# Single-residue changes in a nanobody against a bacterial thiamine-binding protein domain-containing protein

Target, a thiamine-binding protein domain-containing protein from bacteria: MSVIAELSIFPMDKGVSMSPYVARVVTVIKQSGLAYDFGPMGTTVEGDWDEVMQTVSACYKELEKDCDRIYLTLKVDSRKGRTNGLKGKTDSVAAKLEK

Starting nanobody, numbered sequentially along its chain: QVQLVESGGGVVQTGDSLMLSCTVSGHSVKIYTVGWFRQTPRKQREFVAAIKLLVDRTIYGNSVKGRFTVSRDNAKNMVYLRMNSLKPEDTAVYFCAVAVDVEANPYDPNDYDYWGQGTQVTVSS

Here is the predicted structure of the unmutated complex.
């Protein structure tokens, strides 16, 4: 099944110095190979359940390296048969062919 | 400058296993993806497998899925390709490659920035 997830994650122990941590999370999401959208209320990613949860886990682990307290929210909409709900770069043979 | 050295190639029989290694050195830039490709004299370079290092995700070509496994050893700066149940069709020169673009498409050889010299794998009947 395809899922669309809205993710918000940031450290709670960094105060005004949060921006470098957000940037590291953005880099993890960019590497995921999933369609994503960086919005004002959070980041949205789309993929199968295992791919999305692997990406969320990697975001958490990135901050766990040097953050003592992490706030993470995740909302998921799962639907059978959905494709291309988000725009963005994805890993695929089709994406290779379009280059 | 990034340098890649493959090792572990050789001549084996059908059904055997073999492990290739890729040593990645010279890290003047951050590396996000390590891929394995193979080439025979009459075919285009074929995607074999890749690993995305930040998300720790492996990707396999259809012809090798279930038989080949990519893994890594960060302490040694090495990436491995374990090839099980080898067939004569697996005979090729195997290349490792790295991508420095965080959004590189792992299937596309043109998205990889640095390549090794290749190591020959020959599978006898």
């Amino acid at each position: 099944m395809s899922v669309i997830a809205e993710l918000s994650i940031f450290p709670m122990d960094k105060g005004v110095s949060m921006s470098p941590y957000v940037a590291r999370v953005v880099t993890v999401i960019k590497q995921s190979g999933l369609a994503y959208d960086f919005g004002p209320m959070g980041t949205t990613v789309e993929g199968d359940w295992d791919e999305v949860m692997q990406t969320v886990s990697a975001c958490y682990k990135e901050l766990e390296k040097d953050c003592d307290r992490i706030y993470l929210t995740l909302k998921v909409d799962s639907r059978k048969g959905r494709t291309n709900g988000l725009k963005g770069k994805t890993d695929s043979v089709a994406a290779k062919l379009e280059k | 400058q990034v340098q890649l050295v493959e090792s572990g190639g050789g001549v084996v029989q059908t059904g055997d296993s073999l492990m290739l290694s890729c040593t990645v050195s010279g890290h003047s830039v951050k590396i996000y993806t390590v891929g394995w490709f193979r080439q025979t004299p009459r075919k285009q370079r074929e995607f074999v497998a890749a690993i995305k290092l930040l998300v720790d995700r492996t990707i396999y070509g259809n012809s090798v899925k279930g038989r080949f496994t990519v893994s890594r050893d960060n302490a040694k700066n090495m990436v491995y390709l374990r090839m099980n149940s080898l067939k004569p069709e697996d005979t090729a020169v195997y290349f490792c490659a790295v991508a420095v673009d965080v959004e590189a498409n792992p299937y596309d050889p043109n998205d990889y920035d640095y390549w090794g010299q290749g190591t020959q794998v020959t599978v006898s009947s």

All structures and binding effects here are model predictions, and experiments might show something different.

## Trial 1: p.Asp56Ser

The change p.Asp56Ser, in the binder's CDR2, was predicted to strengthen binding. Aspartate had hydrogen-bonded to target Gln54 through its backbone, and serine kept that bond, while binder Tyr107 gained a contact with target Val93. A backbone bond does not require a charged side chain, and removing a negative charge may have suited a helix that carries target Glu51. This variant became the baseline.

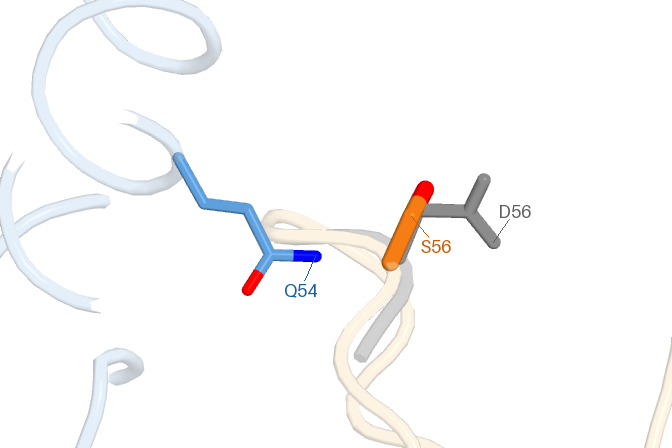
The change p.Asp56Ser beside target Gln54, with the old side chain in gray, the new one in orange and target residues in blue. Only one of the repeated predictions is pictured each time, with dashes for its possible hydrogen bonds; the text counts only contacts that most of the models share.

## Trial 2: p.Arg57His

At the next CDR2 position, p.Arg57His scored below the baseline. Arginine had hydrogen-bonded to the backbone of target Ser32 and Glu51 and to target Gln54 and Thr55, while lying against Glu51 and Gln54. Histidine retained only the packing on Gln54, and the bond from binder Ser56 also disappeared. The short ring probably could not span the site as arginine had.

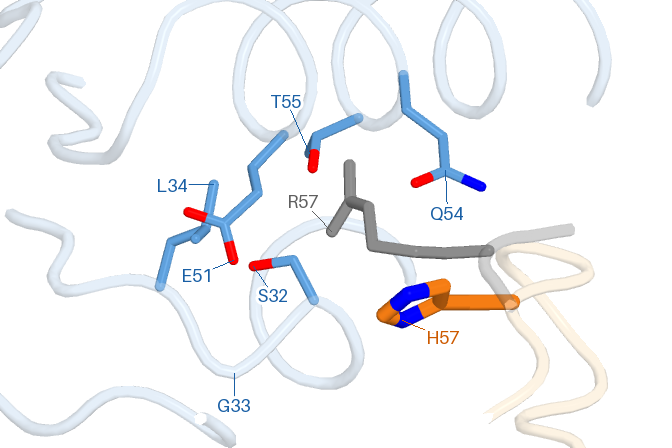
The change p.Arg57His with target Ser32, Gly33, Leu34, Glu51, Gln54 and Thr55.

## Trial 3: p.Arg57Gln

A neutral amide at the same position, p.Arg57Gln, was expected to hurt binding. Glutamine only grazed target Gln54 and made none of arginine's hydrogen bonds. The salt bridge between binder Lys52 and target Asp91 was lost too. Being able to donate hydrogen bonds was apparently not enough without arginine's reach and charge.

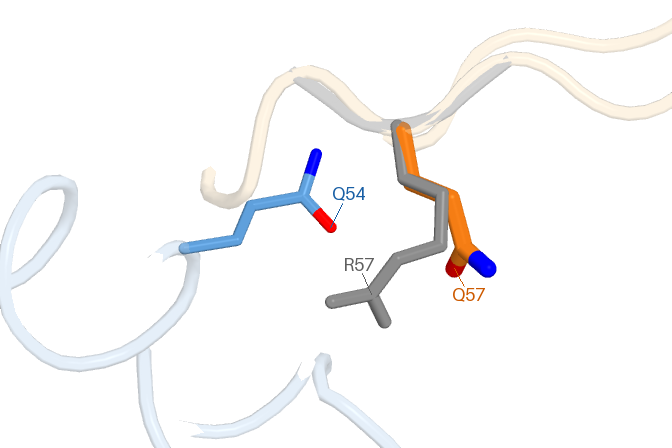
The change p.Arg57Gln near target Gln54, with the old binder superimposed on the new pose.

## Trial 4: p.Leu54Arg

The CDR2 change p.Leu54Arg was predicted to weaken binding sharply. Leucine had rested against Thr27, Val28 and Gln31 on a target helix, with its backbone bonded to Gln31. The arginine variant could not be placed reliably on the target, so its contacts were unknown. A long, charged side chain was plausibly a poor match for this partly nonpolar patch.

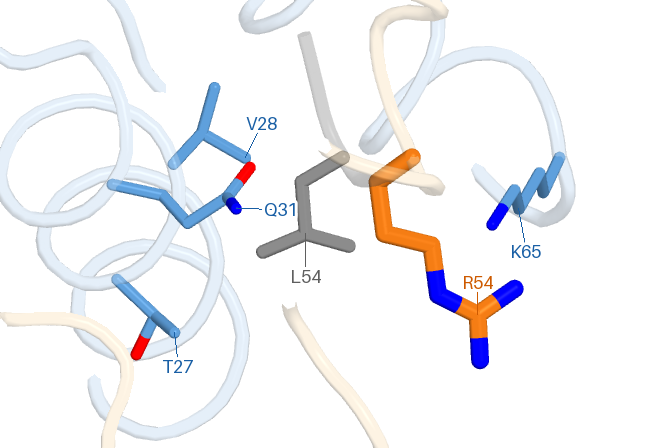
The change p.Leu54Arg overlaid on the earlier design's pose, with target Thr27, Val28, Gln31 and Lys65.

## Trial 5: p.Val55Gly

Removing the neighbouring side chain with p.Val55Gly scored far below the baseline. Valine had packed against target Ser32 and Ala58 and formed backbone hydrogen bonds with target Gln31 and Gln54, linking two helices. No dependable binding arrangement emerged for glycine. Although it can make backbone bonds, it would leave the packing space empty and might loosen CDR2.

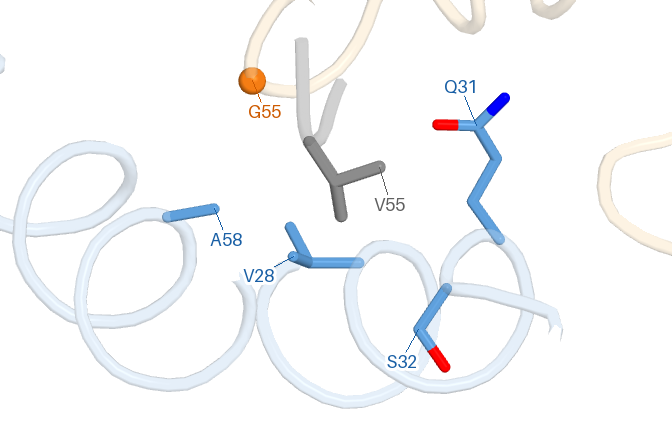
The change p.Val55Gly overlaid on the earlier design's pose, with target Val28, Gln31, Ser32 and Ala58.

## Trial 6: p.Arg57Lys

Although it preserved the positive charge, p.Arg57Lys was predicted to be damaging. Lysine kept the bond to the backbone of target Ser32 and formed salt bridges with target Glu51 and Asp91, but gave up arginine's bonds to Gln54, Thr55 and the Glu51 backbone. In CDR3, binder Tyr107 shifted from target Asp91 and Ser92 to Ala95. Together with histidine and glutamine, this suggested that the site favored arginine's broad guanidinium group, which can donate hydrogen bonds in several directions.

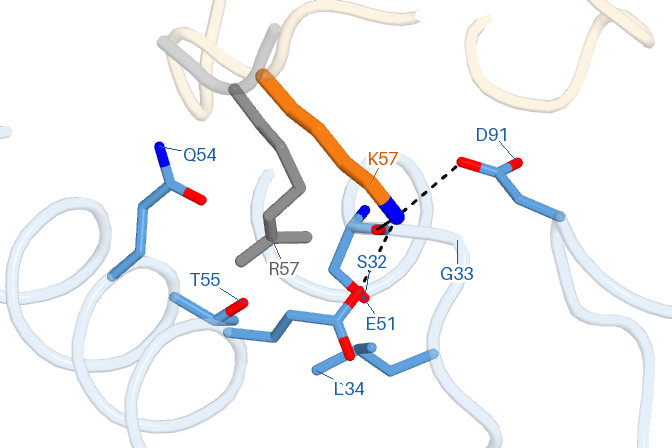
The change p.Arg57Lys with target Ser32, Gly33, Leu34, Glu51, Gln54, Thr55 and Asp91.

## Trial 7: p.Ser56Lys

The change p.Ser56Lys was expected to hurt binding. Serine's backbone bond to target Gln54 gave way to a marginal contact. Binder Val55 also lost its bond to Gln54, and binder Arg57 stopped packing against target Glu51. Since serine had outscored both aspartate and lysine, a small, neutral residue seemed to seat this stretch of CDR2 best.

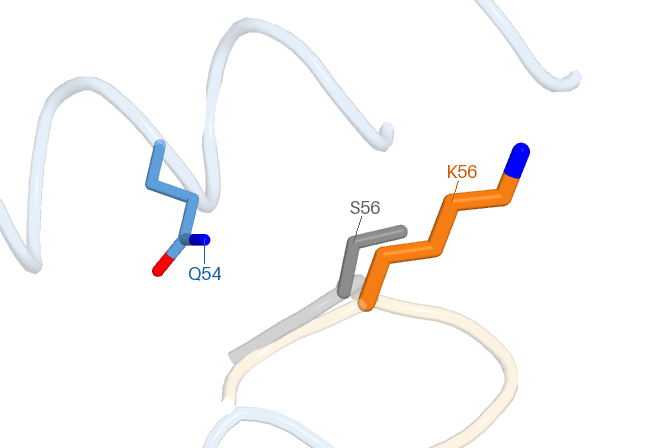
The change p.Ser56Lys beside target Gln54.

## Trial 8: p.Thr33Ile

In CDR1, p.Thr33Ile scored below the baseline. Both threonine and isoleucine only brushed target Gln31, so direct contacts did not explain the result. Elsewhere, binder Val55 lost its bond to target Gln54, and binder Asn105 and Tyr107 lost their contacts with target Ser92. The larger, nonpolar side chain may have nudged the adjacent loops.

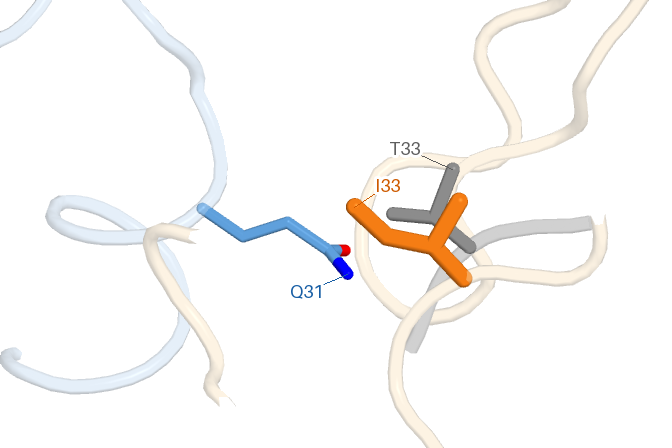
The change p.Thr33Ile beside target Gln31.

## Trial 9: p.Lys52Thr

The CDR2 change p.Lys52Thr was predicted to be severely damaging. Lysine had packed against target Gln31, hydrogen-bonded to its backbone and formed a salt bridge with target Asp91. With threonine, the position of the binder on the target was uncertain. A short, uncharged side chain was unlikely to connect those separate helices.

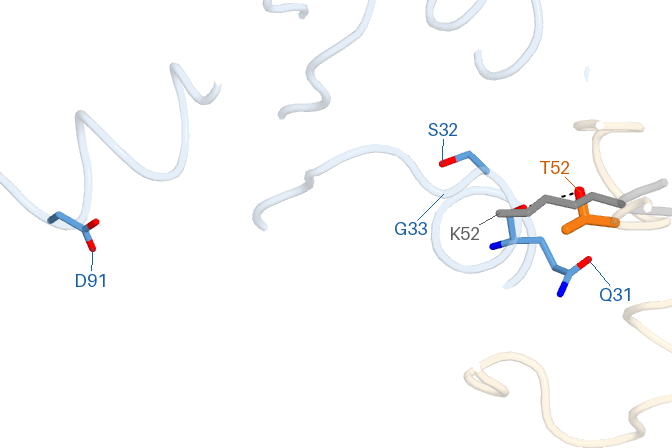
The change p.Lys52Thr with target Gln31, Ser32, Gly33 and Asp91.

## Trial 10: p.Lys52Leu

A hydrophobic replacement, p.Lys52Leu, was predicted to weaken binding. Leucine still lay against target Gln31 but made neither the hydrogen bond nor the salt bridge, and binder Pro106 and Tyr107 lost contact with target Asp91. The penalty was smaller than with threonine, perhaps because leucine stood in for the hydrocarbon part of lysine.

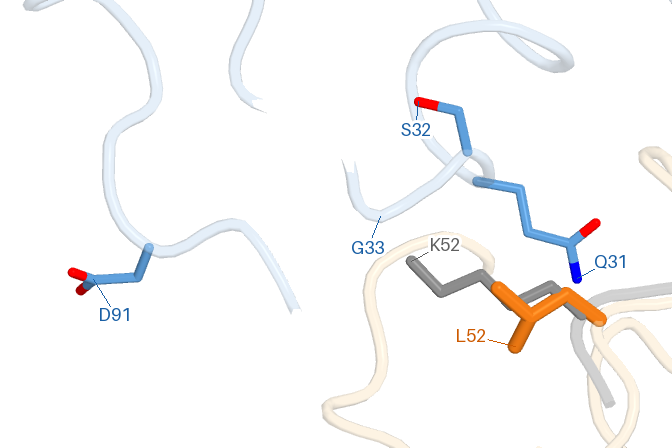
The change p.Lys52Leu with target Gln31, Ser32, Gly33 and Asp91.

## Trial 11: p.Lys52Gly

With p.Lys52Gly, the design scored far below the baseline. Glycine had no side chain to replace lysine's packing on target Gln31 or its bridge to target Asp91, and the modelled complex was unreliable. The results at this position suggested that both side-chain length and a charged tip contributed.

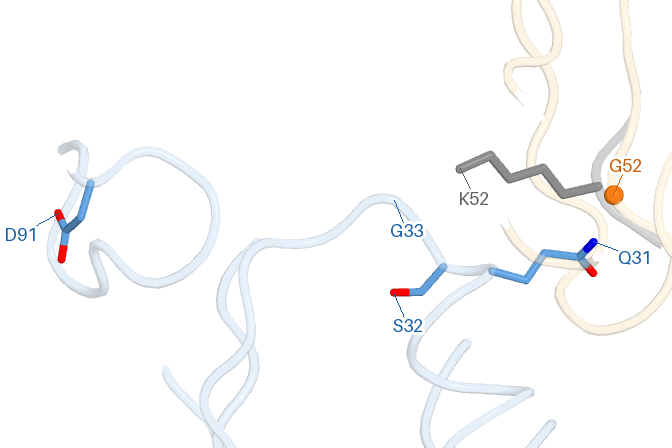
The change p.Lys52Gly with target Gln31, Ser32, Gly33 and Asp91.

## Trial 12: p.Glu103Gln

In CDR3, p.Glu103Gln was expected to hurt binding. Glutamine preserved glutamate's packing against target Lys30 and Lys89 and its hydrogen bond to Tyr36, on a target strand, but lost the backbone bond to Lys89. Binder Val102 also came away from target Thr27 and Lys30. Between those lysines, the negative charge may have helped hold the loop in place, even without a modelled salt bridge.

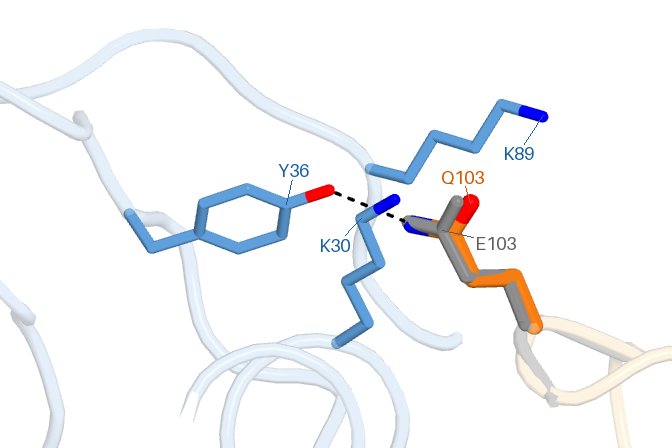
The change p.Glu103Gln with target Lys30, Tyr36 and Lys89.

## Trial 13: p.Tyr32Trp

Enlarging a CDR1 aromatic residue with p.Tyr32Trp was predicted to weaken binding. Like tyrosine, tryptophan packed against target Thr27 and Gln31 and bonded to Gln31 through its backbone. The losses appeared in CDR2, where binder Val55 left target Ser32, and both Val55 and Ser56 lost their bonds to target Gln54. The bulkier ring may have preserved its own contacts by displacing the neighbouring loop.

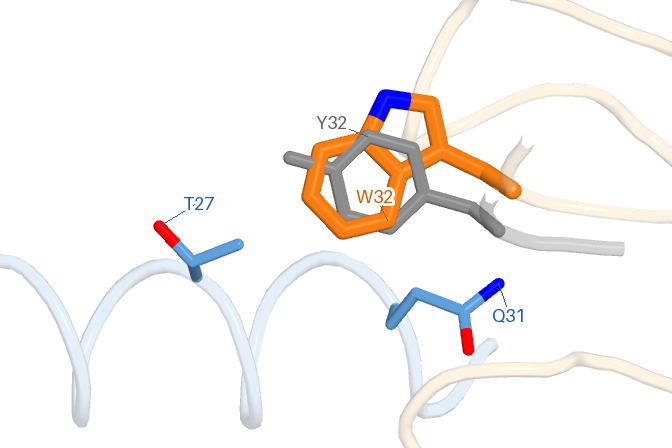
The change p.Tyr32Trp with target Thr27 and Gln31.

## Trial 14: p.Lys52Arg

The change p.Lys52Arg was predicted to be advantageous. Arginine retained lysine's contacts with target Gln31 and the salt bridge to target Asp91, and extended the packing to target Ser32 and Gly33 at the end of the helix. Binder Arg57 gained contact with target Leu34, and binder Leu53 formed a backbone bond to Gln31, although that bond had also appeared in lower-scoring variants.

In exchange, binder Val55 lost its bond to target Gln31, Asn105 lost its bond to target Ser92, and Pro106 eased away from Asp91. Unlike threonine, leucine or glycine, arginine kept both length and charge, and its wider tip probably filled the site better than lysine's. This variant became the baseline, carrying Ser56 forward with Arg52.

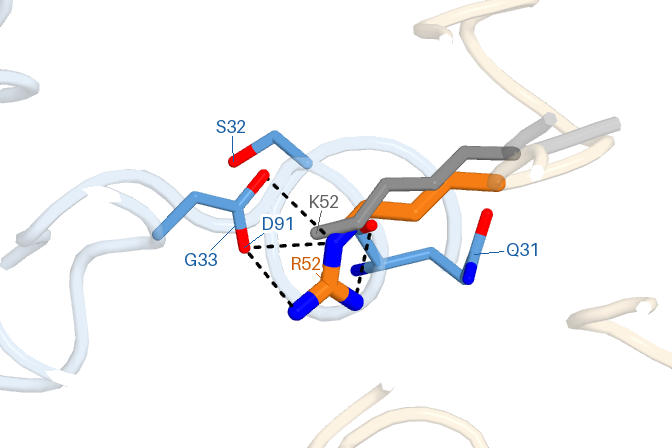
The change p.Lys52Arg with target Gln31, Ser32, Gly33 and Asp91.

## Trial 15: p.Leu54His

Back at binder position 54, p.Leu54His scored far below the baseline. Leucine had covered target Thr27, Val28 and Gln31, whereas the histidine variant yielded no trustworthy placement. Histidine and arginine are both more polar than leucine and differently shaped, so the patch appeared to prefer a compact aliphatic side chain.

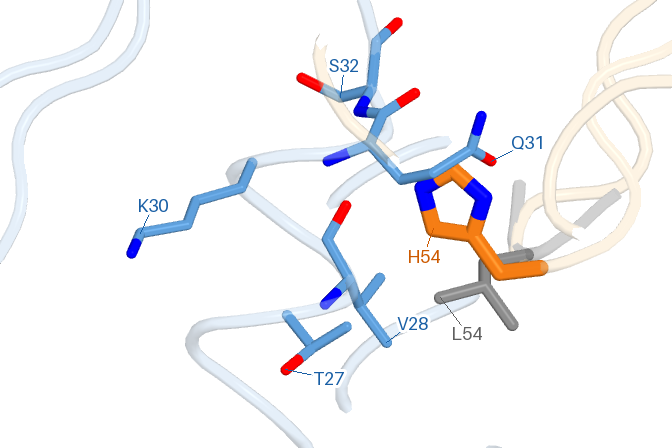
The change p.Leu54His overlaid on the earlier design's pose, with target Thr27, Val28, Lys30, Gln31 and Ser32.

## Trial 16: p.Glu103Asp

Shortening the CDR3 acid with p.Glu103Asp was predicted to be damaging. In the current baseline, glutamate packed against target Lys30 and Tyr36 and hydrogen-bonded to Tyr36. Aspartate made no persistent contact with the target. Glutamine had kept the length and aspartate the charge, which suggested that the position needed both.

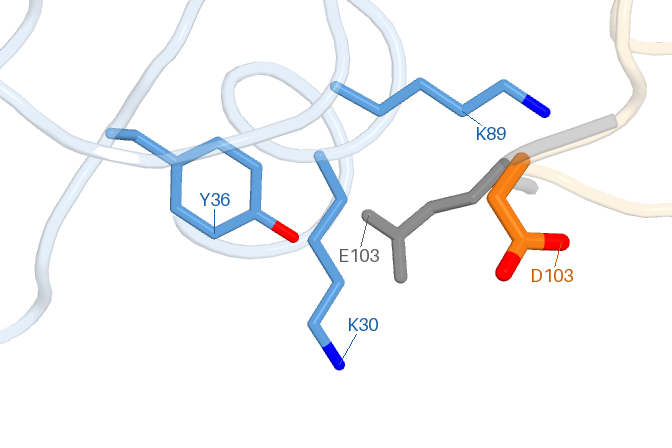
The change p.Glu103Asp with target Lys30, Tyr36 and Lys89.

## Trial 17: p.Pro106Asp

Farther along CDR3, p.Pro106Asp was expected to hurt binding considerably. Proline had only skimmed target Asp91, and aspartate made no lasting contact. Binder Arg52 lost its packing on target Gly33, and binder Arg57 lost target Leu34. These modest differences did not fully explain the size of the drop. Losing proline's rigidity, or placing a negative charge near Asp91, could have contributed.

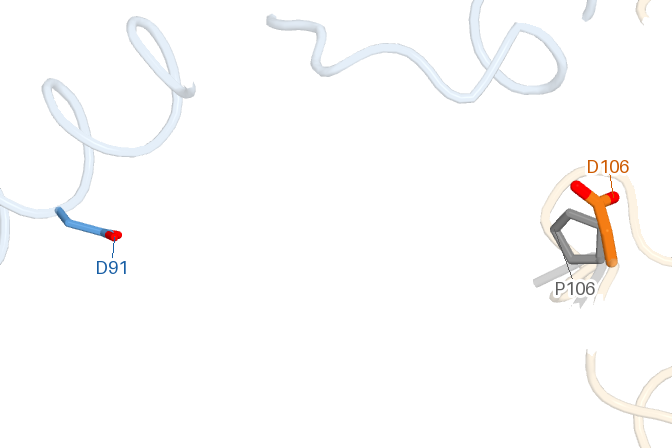
The change p.Pro106Asp beside target Asp91.

## Trial 18: p.Glu103Trp

The change p.Glu103Trp was predicted to weaken binding greatly. Glutamate had fitted against target Lys30 and Tyr36, but the tryptophan variant had no reliably modelled position on the target. The large, neutral ring lacked glutamate's charge and shape and may have crowded the site, consistent with the preference seen with glutamine and aspartate.

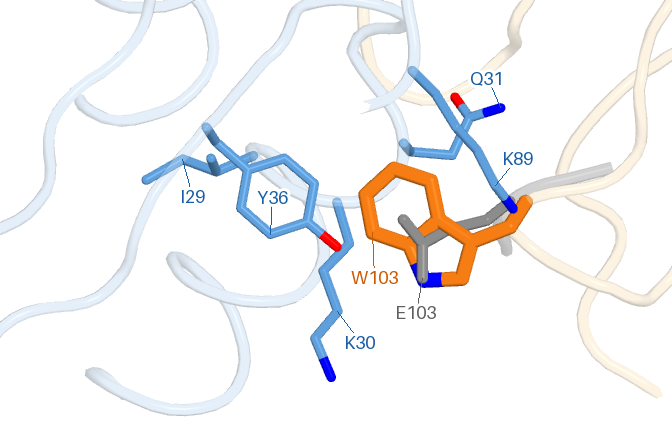
The change p.Glu103Trp overlaid on the earlier design's pose, with target Ile29, Lys30, Gln31, Tyr36 and Lys89.

## The final design

The best design came from trial 14 and combined p.Asp56Ser with p.Lys52Arg. It scored far above the starting nanobody, and its interface was predicted with confidence.

Final sequence: QVQLVESGGGVVQTGDSLMLSCTVSGHSVKIYTVGWFRQTPRKQREFVAAIRLLVSRTIYGNSVKGRFTVSRDNAKNMVYLRMNSLKPEDTAVYFCAVAVDVEANPYDPNDYDYWGQGTQVTVSS

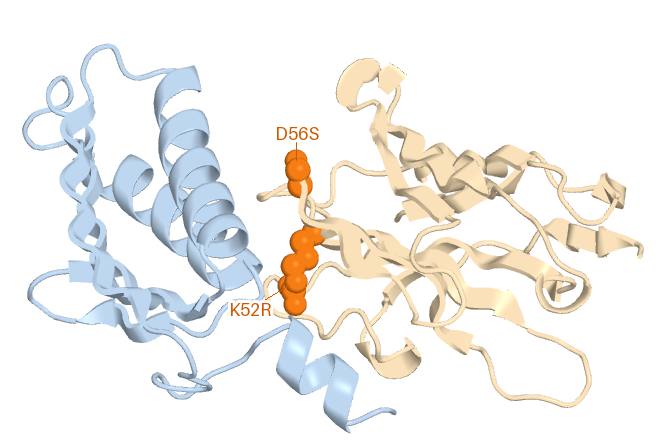
The whole final complex, with the target in pale blue, the binder in pale orange and the side chains that differ from the start as orange spheres.

## What the predictions favored for this target

The modelled interface centred on target Gln31, which hydrogen-bonded to binder residues 32, 33 and 52 to 54, with CDR2 carrying most of the interface. The predictions favored arginine at binder position 52, linking the end of that helix to target Asp91, and at 57, reaching from target Ser32 to Glu51, Gln54 and Thr55. Between them, they favored aliphatic Leu54 against target Thr27 and Val28, Val55 against target Ser32 and Ala58, and a small, neutral Ser56 whose backbone met target Gln54.

In the other binder loops, they favored Tyr32 over a larger ring, Thr33 over isoleucine, Pro106 over aspartate, and the length and negative charge of Glu103 beside target Lys30 and Tyr36. The changes most strongly disfavored were very short side chains at binder positions 52 or 55, polar or charged replacements at 54, a bulky aromatic at 103 and an acid at 106.